# Mutating an antibody Fv against a Dactylosporangium STAS domain-containing protein

Target, the STAS domain-containing protein: MGSDLTADREVTRGGPGPVRVTVRLRGLVDLGTQPILERALDEALAVRDVGEIEVDLSGLTLLDSTGIATILHAYRRGATRHIRVRAHGSTGMVHRVLDITGVLAVLTAED

Starting Fv, numbered sequentially along each chain: VH: EVQLEESGGGLVTPGGSLRLSCAASGYSISSYPMSWVRQTPEKRLEWVAFIWPVDGISSYPDTVKGRFTISRDDAKNTLYLQMSSLQSEDTAMYYCTRRRLEGGDYWGRGTTLTVSS VL: QAVVTQESALTTSPGETVTLTCRSSTGAITTDNGVNWVQEKPDHLFTGLIGATNRRSAGVPVRFSGSLIGGKAALTITGAQTEDEAIYFCALQYDDIEVFGGGTKLTVL

Predicted structure:
């Protein structure tokens, strides 16, 4: 089997809003798969004219502390460049961990 | 509706200390980055402190680094600026702000600090 | 350190289009500088008009627009009104540092 994490990118252009990149995650994020997540977020931040990044967490079954730190780092890098990084679709333990850490509130905040 | 209200300004002698407060309403400060900005008597605006949500990573310009500390109390929904070793150049109206991605910042009404002998 | 420069004063008339500019001493302004435009009215009333170069705040009139032109940031007021008389500041982000311009006093006669 390949990686325990897959990340698929979709770029949406041409609407009235800013360029949006959706990063769809499936599987688990831990120390071993963190580089895949980091690369996917770095590539999303590098999309020309990107103004929004939406991380779809609905396919995740695990998100550990290294994964949370990776997402929060992307949020801060995006914010410094005026790129809105958001997330949705978390369930189960992934949702609870994001909620308890306060990261969920940041990634779902309306600006 | 988002509102920011600063307080705690006053008259301080050089070398003194003072803590400013910013009471936020209409949102939770734990979810947003926030800043302090001051306007000098010469009408110049200067950024003086910034704090990230969650881990509270903070940043400061060299002019205040080591003397000013930004912090927050999420339970009171209040942002703070602790200032020490105050100098005459710190005399200003101090504002708290909340950064937005879709538009300009929210600003408070300000509180005045005067550092004078 | 970077110096951000604005016109000290401009005069316009109701209905006219006026453009305020903001220049960086370090070179051309880009979207990475996330230009903010702030309006100051009496008594110390600050309103964030534009963030991220061209994103207008909810409730700000559509006559205000932000752009990058010729390596400078610009705030354009299309059809200026008397209530637009104010001081306008731009702010530029350089990594984790924010630097404000000196402000432009706009008079509408």
């Amino acid at each position: 089997m390949g990686s325990d994490l897959t990340a698929d990118r979709e770029v949406t252009r041409g609407g009235p809003g800013p360029v949006r990149v959706t990063v769809r995650l499936r599987g688990l994020v831990d120390l071993g798969t963190q580089p895949i997540l980091e690369r996917a977020l770095d590539e999303a931040l590098a999309v020309r004219d990107v103004g929004e990044i939406e991380v779809d967490l609905s396919g995740l079954t695990l998100l550990d502390s290294t994964g949370i730190a990776t997402i929060l780092h992307a949020y801060r890098r995006g914010a410094t460049r005026h790129i809105r990084v958001r997330a949705h679709g978390s369930t189960g333990m992934v949702h609870r961990v994001l909620d308890i850490t306060g990261v969920l509130a940041v990634l779902t905040a309306e600006d | 509706e988002v509102q920011l209200e600063e307080s705690g300004g006053g008259l301080v002698t050089p070398g003194g200390s003072l803590r400013l407060s910013c009471a936020a309403s209409g949102y939770s400060i734990s979810s947003y980055p926030m800043s302090w900005v001051r306007q000098t008597p010469e009408k110049r605006l200067e950024w003086v402190a910034f704090i990230w949500p969650v881990d509270g990573i903070s940043s400061y310009p060299d002019t205040v680094k080591g003397r000013f500390t930004i912090s927050r109390d999420d339970a009171k929904n209040t942002l703070y600026l602790q200032m020490s070793s105050l100098q005459s150049e710190d005399t200003a109206m101090y504002y708290c702000t909340r950064r937005r991605l879709e538009g300009g910042d929210y600003w408070g009404r300000g509180t005045t600090l005067t550092v004078s002998s | 350190q970077a110096v951000v420069t604005q016109e000290s004063a401009l005069t316009t008339s109701p209905g006219e289009t006026v453009t305020l500019t903001c220049r960086s001493s370090t070179g051309a302004i880009t979207t990475d500088n996330g230009v903010n435009w702030v309006q100051e009215k009496p008594d110390h009333l600050f309103t964030g008009l534009i963030g991220a170069t061209n994103r207008r705040s909810a409730g700000v009139p559509v006559r205000f627009s932000g752009s990058l032109i010729g390596g400078k940031a610009a705030l354009t007021i299309t059809g200026a009104q008397t209530e637009d008389e104010a001081i306008y500041f731009c702010a530029l982000q350089y990594d984790d540092i924010e630097v404000f311009g000196g402000g432009t006093k706009l008079t509408v006669l």

All structures and binding changes here were computed by a predictive model, and none was measured.

## L:G34N

L:Gly34, in CDR-L1, only grazed target His82 (H: and L: mark the heavy and light chains; unprefixed residues are the target's). The Asn mutant was predicted to underperform the starting baseline and was dropped. Asn hydrogen-bonded to His82, so the contacts did not explain the loss.

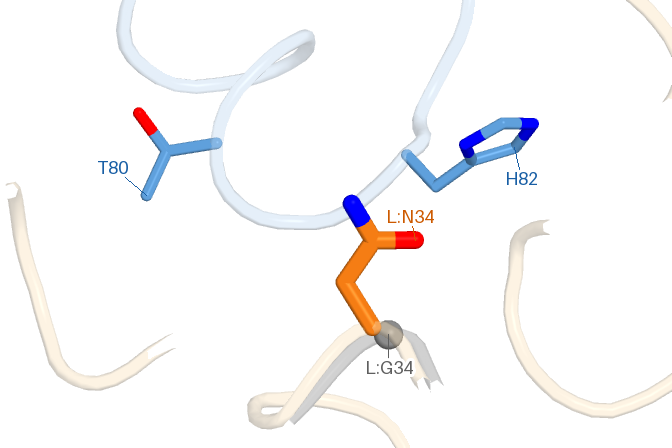
L:G34N near Thr80 and His82, with the old side chain gray, the new one orange and target residues blue. These views use one predicted model apiece and draw its polar contacts as dashes; the description keeps to bonds found in a majority of the models.

## H:D55L

H:Asp55, in CDR-H2, formed a salt bridge with Arg76. In the model, Leu appeared to compromise binding severely. The mutant could not be placed reliably and was discarded. Removing the arginine's charge partner was the likely cause.

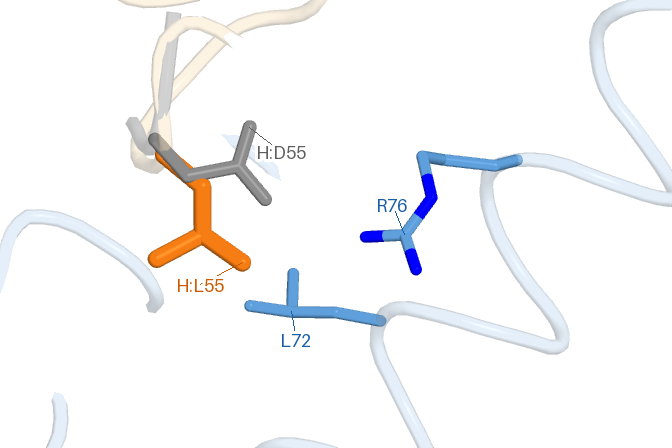
H:D55L with Leu72 and Arg76.

## H:P53V

H:Pro53, also in CDR-H2, rested against Tyr75 and Val106. Carrying Val, the Fv was predicted to bind far worse, so Pro stayed. Val kept both partners, while H:Trp52 gained Thr80 and H:Ser31 lost Ala105. Proline restricts the backbone, and may have held the loop in a shape that valine could not.

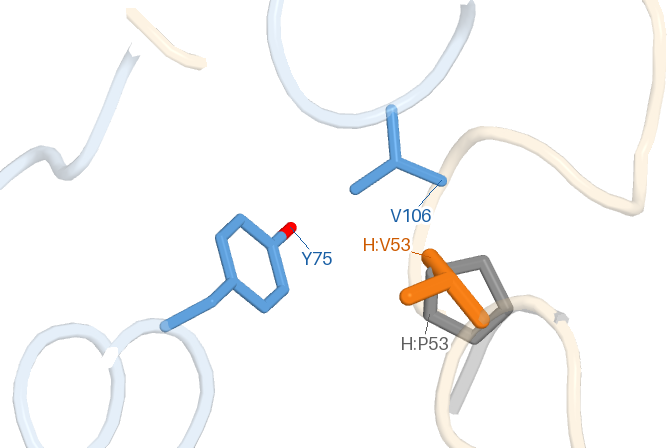
H:P53V with Tyr75 and Val106.

## H:R98W

H:Arg98, in CDR-H3, was salt-bridged to the C-terminal Asp111. Trp seemed not to matter for predicted binding and was not adopted. It hardly reached Asp111, though H:Leu101 picked up Ala109. Either the bridge contributed little or the new packing offset its loss.

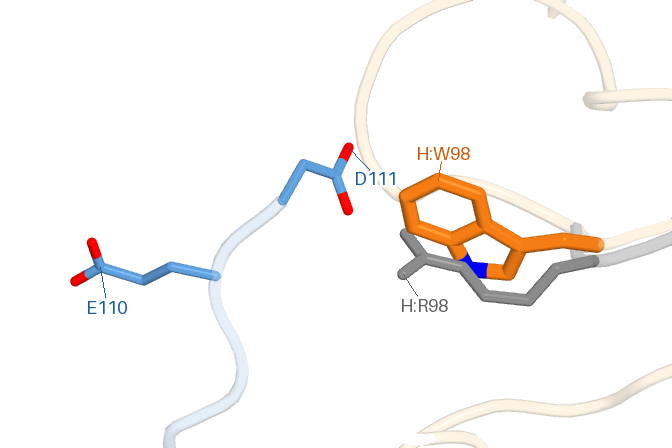
H:R98W with Glu110 and Asp111.

## H:L101M

H:Leu101, in CDR-H3, packed against Arg84 and Asp111, and its backbone hydrogen-bonded to Asp111. The Met mutant was predicted to outperform the baseline and replaced it.

Met kept the backbone bond and lay along His82, Ile83 and Arg84. H:Glu102 gained packing on Asp111, and H:Arg98 traded its salt bridge for a bond to that residue's backbone. A flexible, unbranched side chain probably followed this loop and strand more closely.

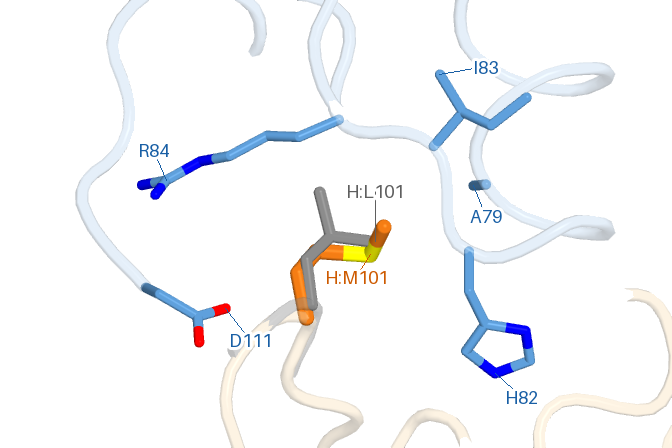
H:L101M with Ala79, His82, Ile83, Arg84 and Asp111.

## H:G103S

H:Gly103, in CDR-H3, had no consistent target contact. Ser appeared neutral in the prediction, and the baseline stood. It hydrogen-bonded to Asp111 and H:Met101 reached Tyr75 and Ala79, but H:Glu102 now sat close to the like-charged Asp111. Repulsion may have cancelled the gains.

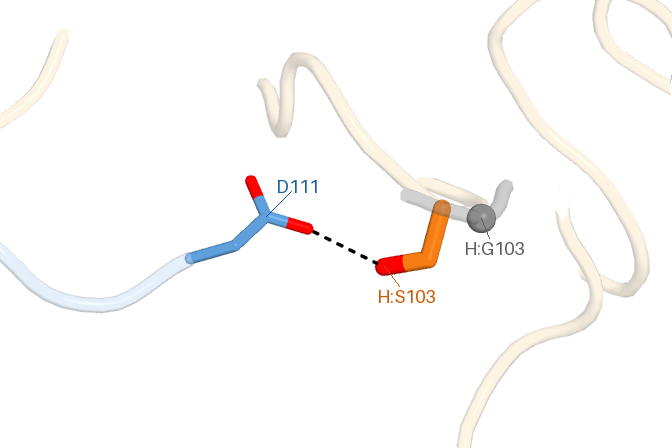
H:G103S with Asp111.

## H:P53S

This mutation put Ser in place of the proline lying against Tyr75 and Val106. The Fv was predicted to bind far worse and was set aside. No reliable pose emerged. Since both hydrophobic Val and polar Ser fared badly, the proline ring itself probably mattered.

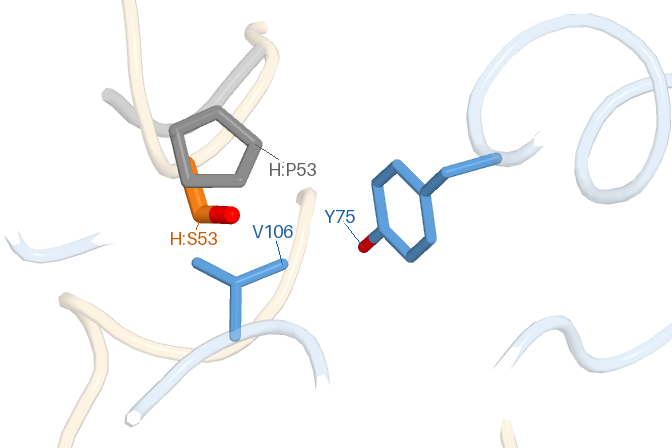
H:P53S with Tyr75 and Val106.

## H:S31L/H:W52Y/H:E102L/L:Q93N

H:Ser31 (CDR-H1) touched Ala105, and H:Trp52 (CDR-H2) covered Tyr75, Arg76, Ala79 and Thr80. H:Glu102 (CDR-H3) packed and backbone-bonded to Asp111 but lay near the acidic Glu52. L:Gln93 (CDR-L3) brushed Thr80 and His82. Together, the mutations seemed to help predicted binding, and all four entered the baseline.

H:Leu31 spread over Ala105, Val106 and Ala109, whereas H:Tyr52 retained only Arg76. H:Leu102 kept the backbone bond and packed against Pro18 and Arg84. L:Asn93 packed on Thr80 and hydrogen-bonded to its backbone. Elsewhere, H:Pro33 gained Tyr75, H:Val54 gained Val106 and H:Ile57 gained Arg76. More hydrophobic packing and less repulsion were plausible reasons, but no single mutation could be credited.

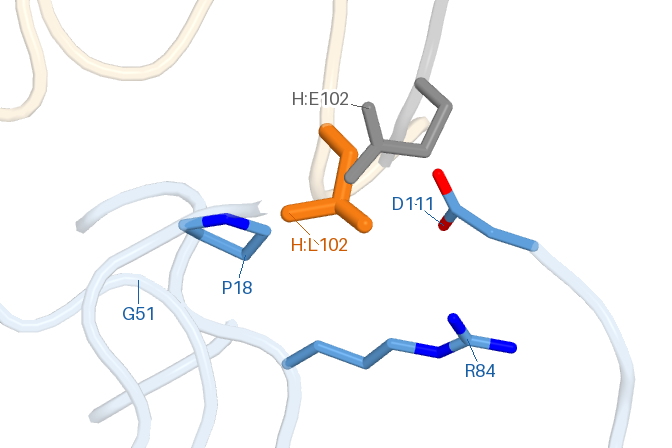
H:E102L with Pro18, Gly51, Arg84 and Asp111.

## L:D95G

L:Asp95, in CDR-L3, hydrogen-bonded to Thr80 through its backbone. The Gly mutant was predicted to match the baseline and was not kept. The bond survived, suggesting that the side chain was dispensable.

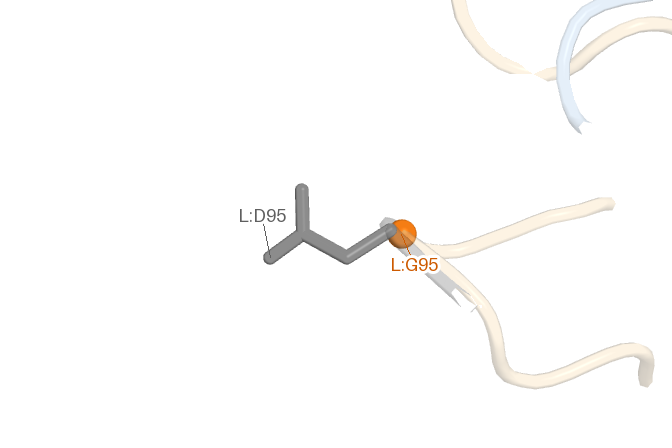
L:D95G, with no target residue close enough to draw.

## H:G103S alongside H:Leu102

In the current baseline, the H:Gly103 backbone hydrogen-bonded to His82. This time Ser appeared to boost modelled binding, and it was carried forward.

Ser itself only skimmed His82 and Asp111. However, H:Met101 gained a backbone bond to His82, H:Tyr52 reached Thr80, and L:Thr31 hydrogen-bonded to Asp49. The benefit was probably indirect, through how the loop settled. Replacing the neighboring H:Glu102 may have allowed this, although other positions had changed too.

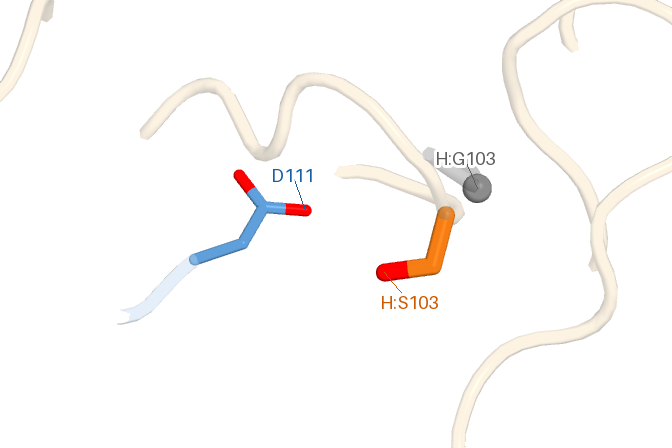
H:G103S with Asp111.

## H:S103Q

H:Ser103 lay just within reach of His82 and Asp111. With Gln there, the Fv was expected to bind like the baseline, so Ser remained. Gln's contacts were equally faint, suggesting room for a longer, flexible polar group but no reward for it.

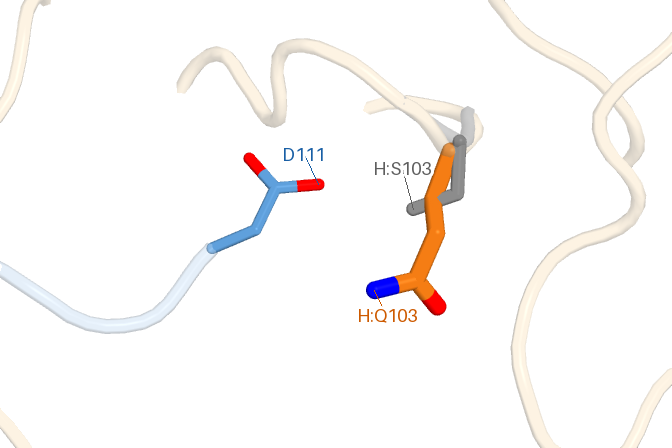
H:S103Q with Asp111.

## L:A52D

L:Ala52, in CDR-L2, sat against His82. Asp seemed to hurt predicted binding and was rejected.

Asp hydrogen-bonded to His82, H:Tyr52 bonded to the Arg76 backbone, and H:Arg100 formed a salt bridge with Asp111 while nearing the like-charged Arg84. Packing was lost between H:Tyr32 and Glu110, H:Pro33 and Tyr75, and H:Tyr52 and Thr80. Fitting a larger, charged group here may have shifted the whole interface.

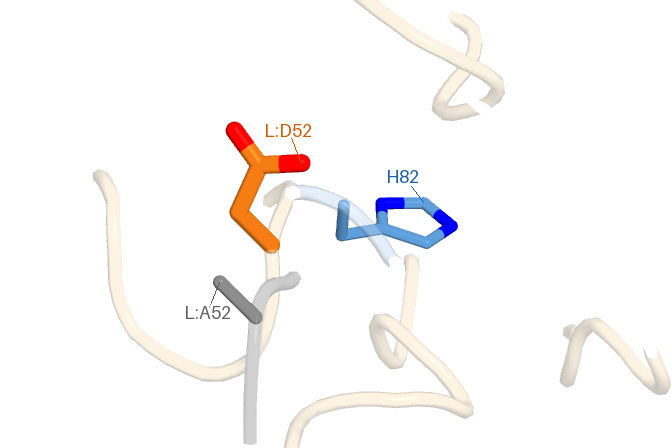
L:A52D with His82.

## H:Y52F/H:M101L/L:I29V/L:N93Q

H:Tyr52 contacted Arg76, Ala79 and Thr80. H:Met101 touched Tyr75, Ala79, Ile83 and Arg84, with backbone bonds to His82 and Asp111. L:Ile29 (CDR-L1) had no regular partner, and L:Asn93 engaged Thr80. This mutant was predicted to underperform the baseline, and none of it was kept.

H:Phe52 and L:Gln93 preserved their predecessors' contacts, and L:Val29 stayed clear of the target. H:Leu101 lost Tyr75, Ile83 and the His82 bond. L:Asn36 gained a bond to His82, but H:Pro33 lost Tyr75 and L:Asp95 lost Thr80. Given the earlier H:L101M result, the return to Leu was the likeliest cause, though it was not isolated here.

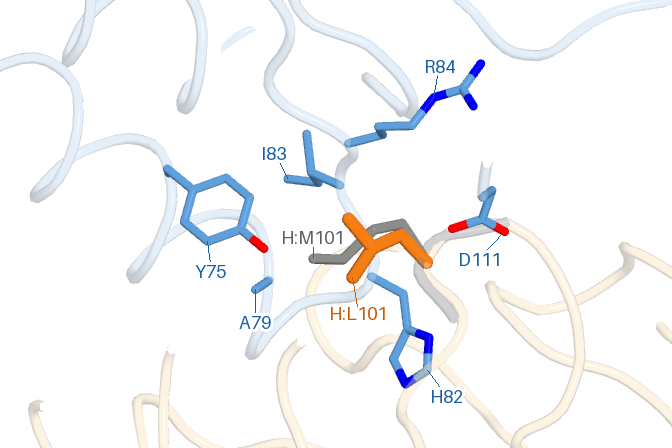
H:M101L with Tyr75, Ala79, His82, Ile83, Arg84 and Asp111.

## L:D32E

L:Asp32, in CDR-L1, formed a salt bridge with Arg81. Glu appeared neutral for computed binding, and Asp was retained. Packing and a backbone hydrogen bond to Arg81 replaced the bridge, apparently an even trade.

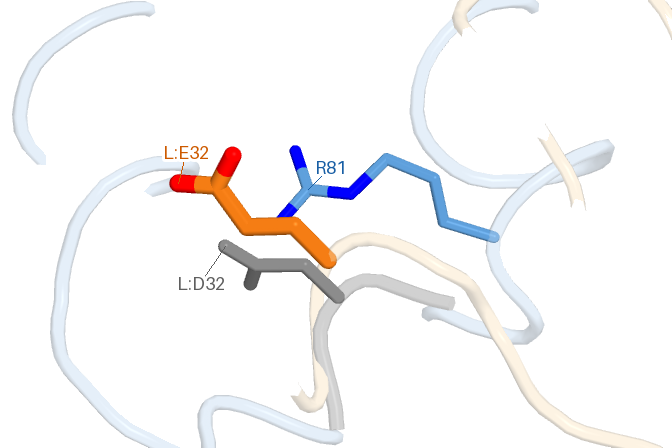
L:D32E with Arg81.

## L:D96E

L:Asp96, in CDR-L3, scarcely met Thr80. Carrying Glu, the Fv was predicted to bind like the baseline, which stayed unchanged. The longer acid made no closer contact, as would be expected at the interface rim.

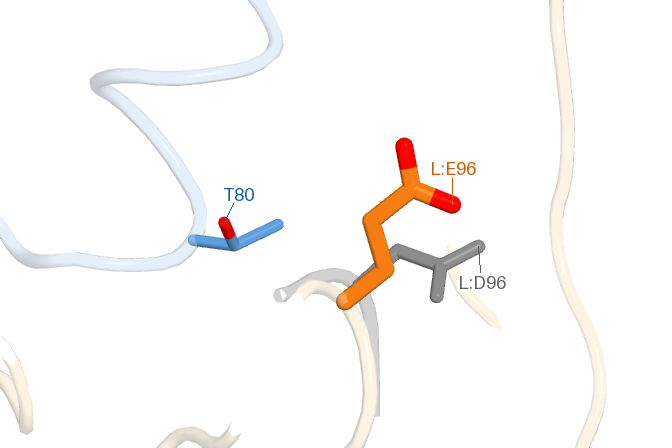
L:D96E with Thr80.

## H:I57T

H:Ile57, in CDR-H2, leaned on Arg76. Thr seemed to make no difference to predicted binding and was not taken up. It kept the contact, so a smaller beta-branched residue was apparently enough.

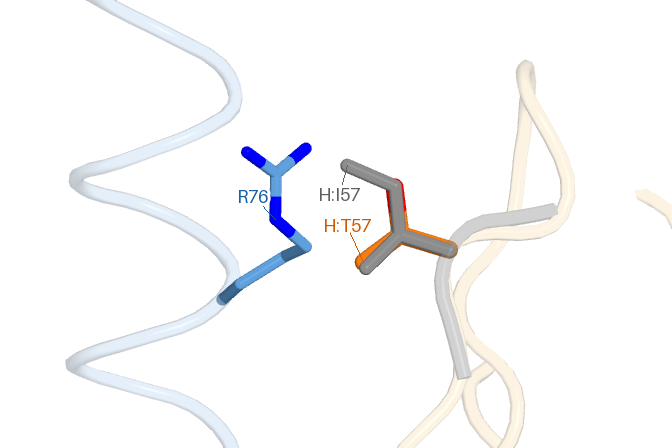
H:I57T with Arg76.

## H:S103F

H:Ser103, with its faint contacts to His82 and Asp111, was changed to Phe. The mutant was predicted to fall far below the baseline and was dropped.

Phe found no stable partner. H:Tyr52 gained Tyr75, H:Met101 packed against His82, and H:Arg100 bridged to Asp111, but the same packing contacts vanished as with L:A52D. Because Gln was tolerated, the rigid aromatic bulk probably disturbed the loop or the pose.

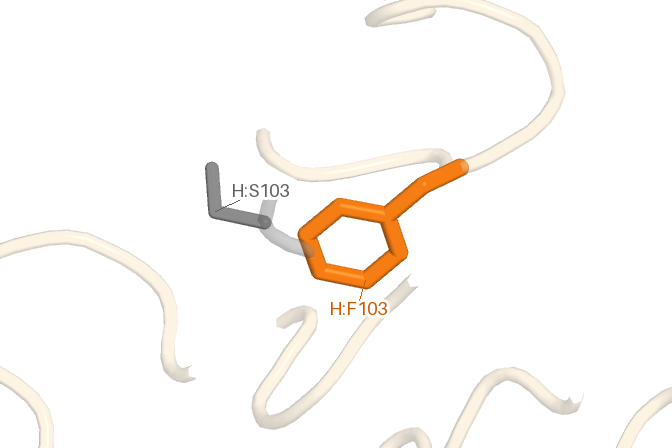
H:S103F, with the old binder laid onto the new pose and no target residue close enough to draw.

## What the predictions favor

The best design carried H:S31L/H:W52Y/H:L101M/H:E102L/H:G103S/L:Q93N. It was predicted to bind far better than the starting Fv, with a confidently modelled interface.

Final Fv: VH: EVQLEESGGGLVTPGGSLRLSCAASGYSISLYPMSWVRQTPEKRLEWVAFIYPVDGISSYPDTVKGRFTISRDDAKNTLYLQMSSLQSEDTAMYYCTRRRMLSGDYWGRGTTLTVSS VL: QAVVTQESALTTSPGETVTLTCRSSTGAITTDNGVNWVQEKPDHLFTGLIGATNRRSAGVPVRFSGSLIGGKAALTITGAQTEDEAIYFCALNYDDIEVFGGGTKLTVL

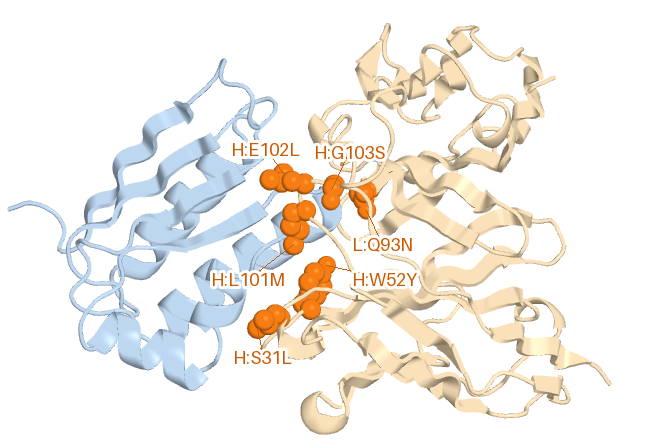
The final complex, with the target pale blue, the binder pale orange and side chains that differ from the start as orange spheres.

On the target's helical face, the predictions favor H:Pro53 against Tyr75 and Val106, and the acidic H:Asp55 opposite Arg76. In CDR-H3, they favor a flexible, hydrophobic Met at H:101, spanning Tyr75 to Arg84 while the loop backbone bonds to His82 and Asp111. Ser or Gln suits H:103, and the small Ala suits L:52.

Leu at H:31 and H:102, Tyr at H:52 and Asn at L:93 are supported only as a group. H:57, H:98, L:32, L:95 and L:96 each tolerated the one substitution tried.

The predictions argue against replacing H:Pro53, making H:55 hydrophobic or putting Phe at H:103. They also disfavor Asn at L:34 and Asp at L:52, where a new hydrogen bond to His82 came with weaker predicted binding both times.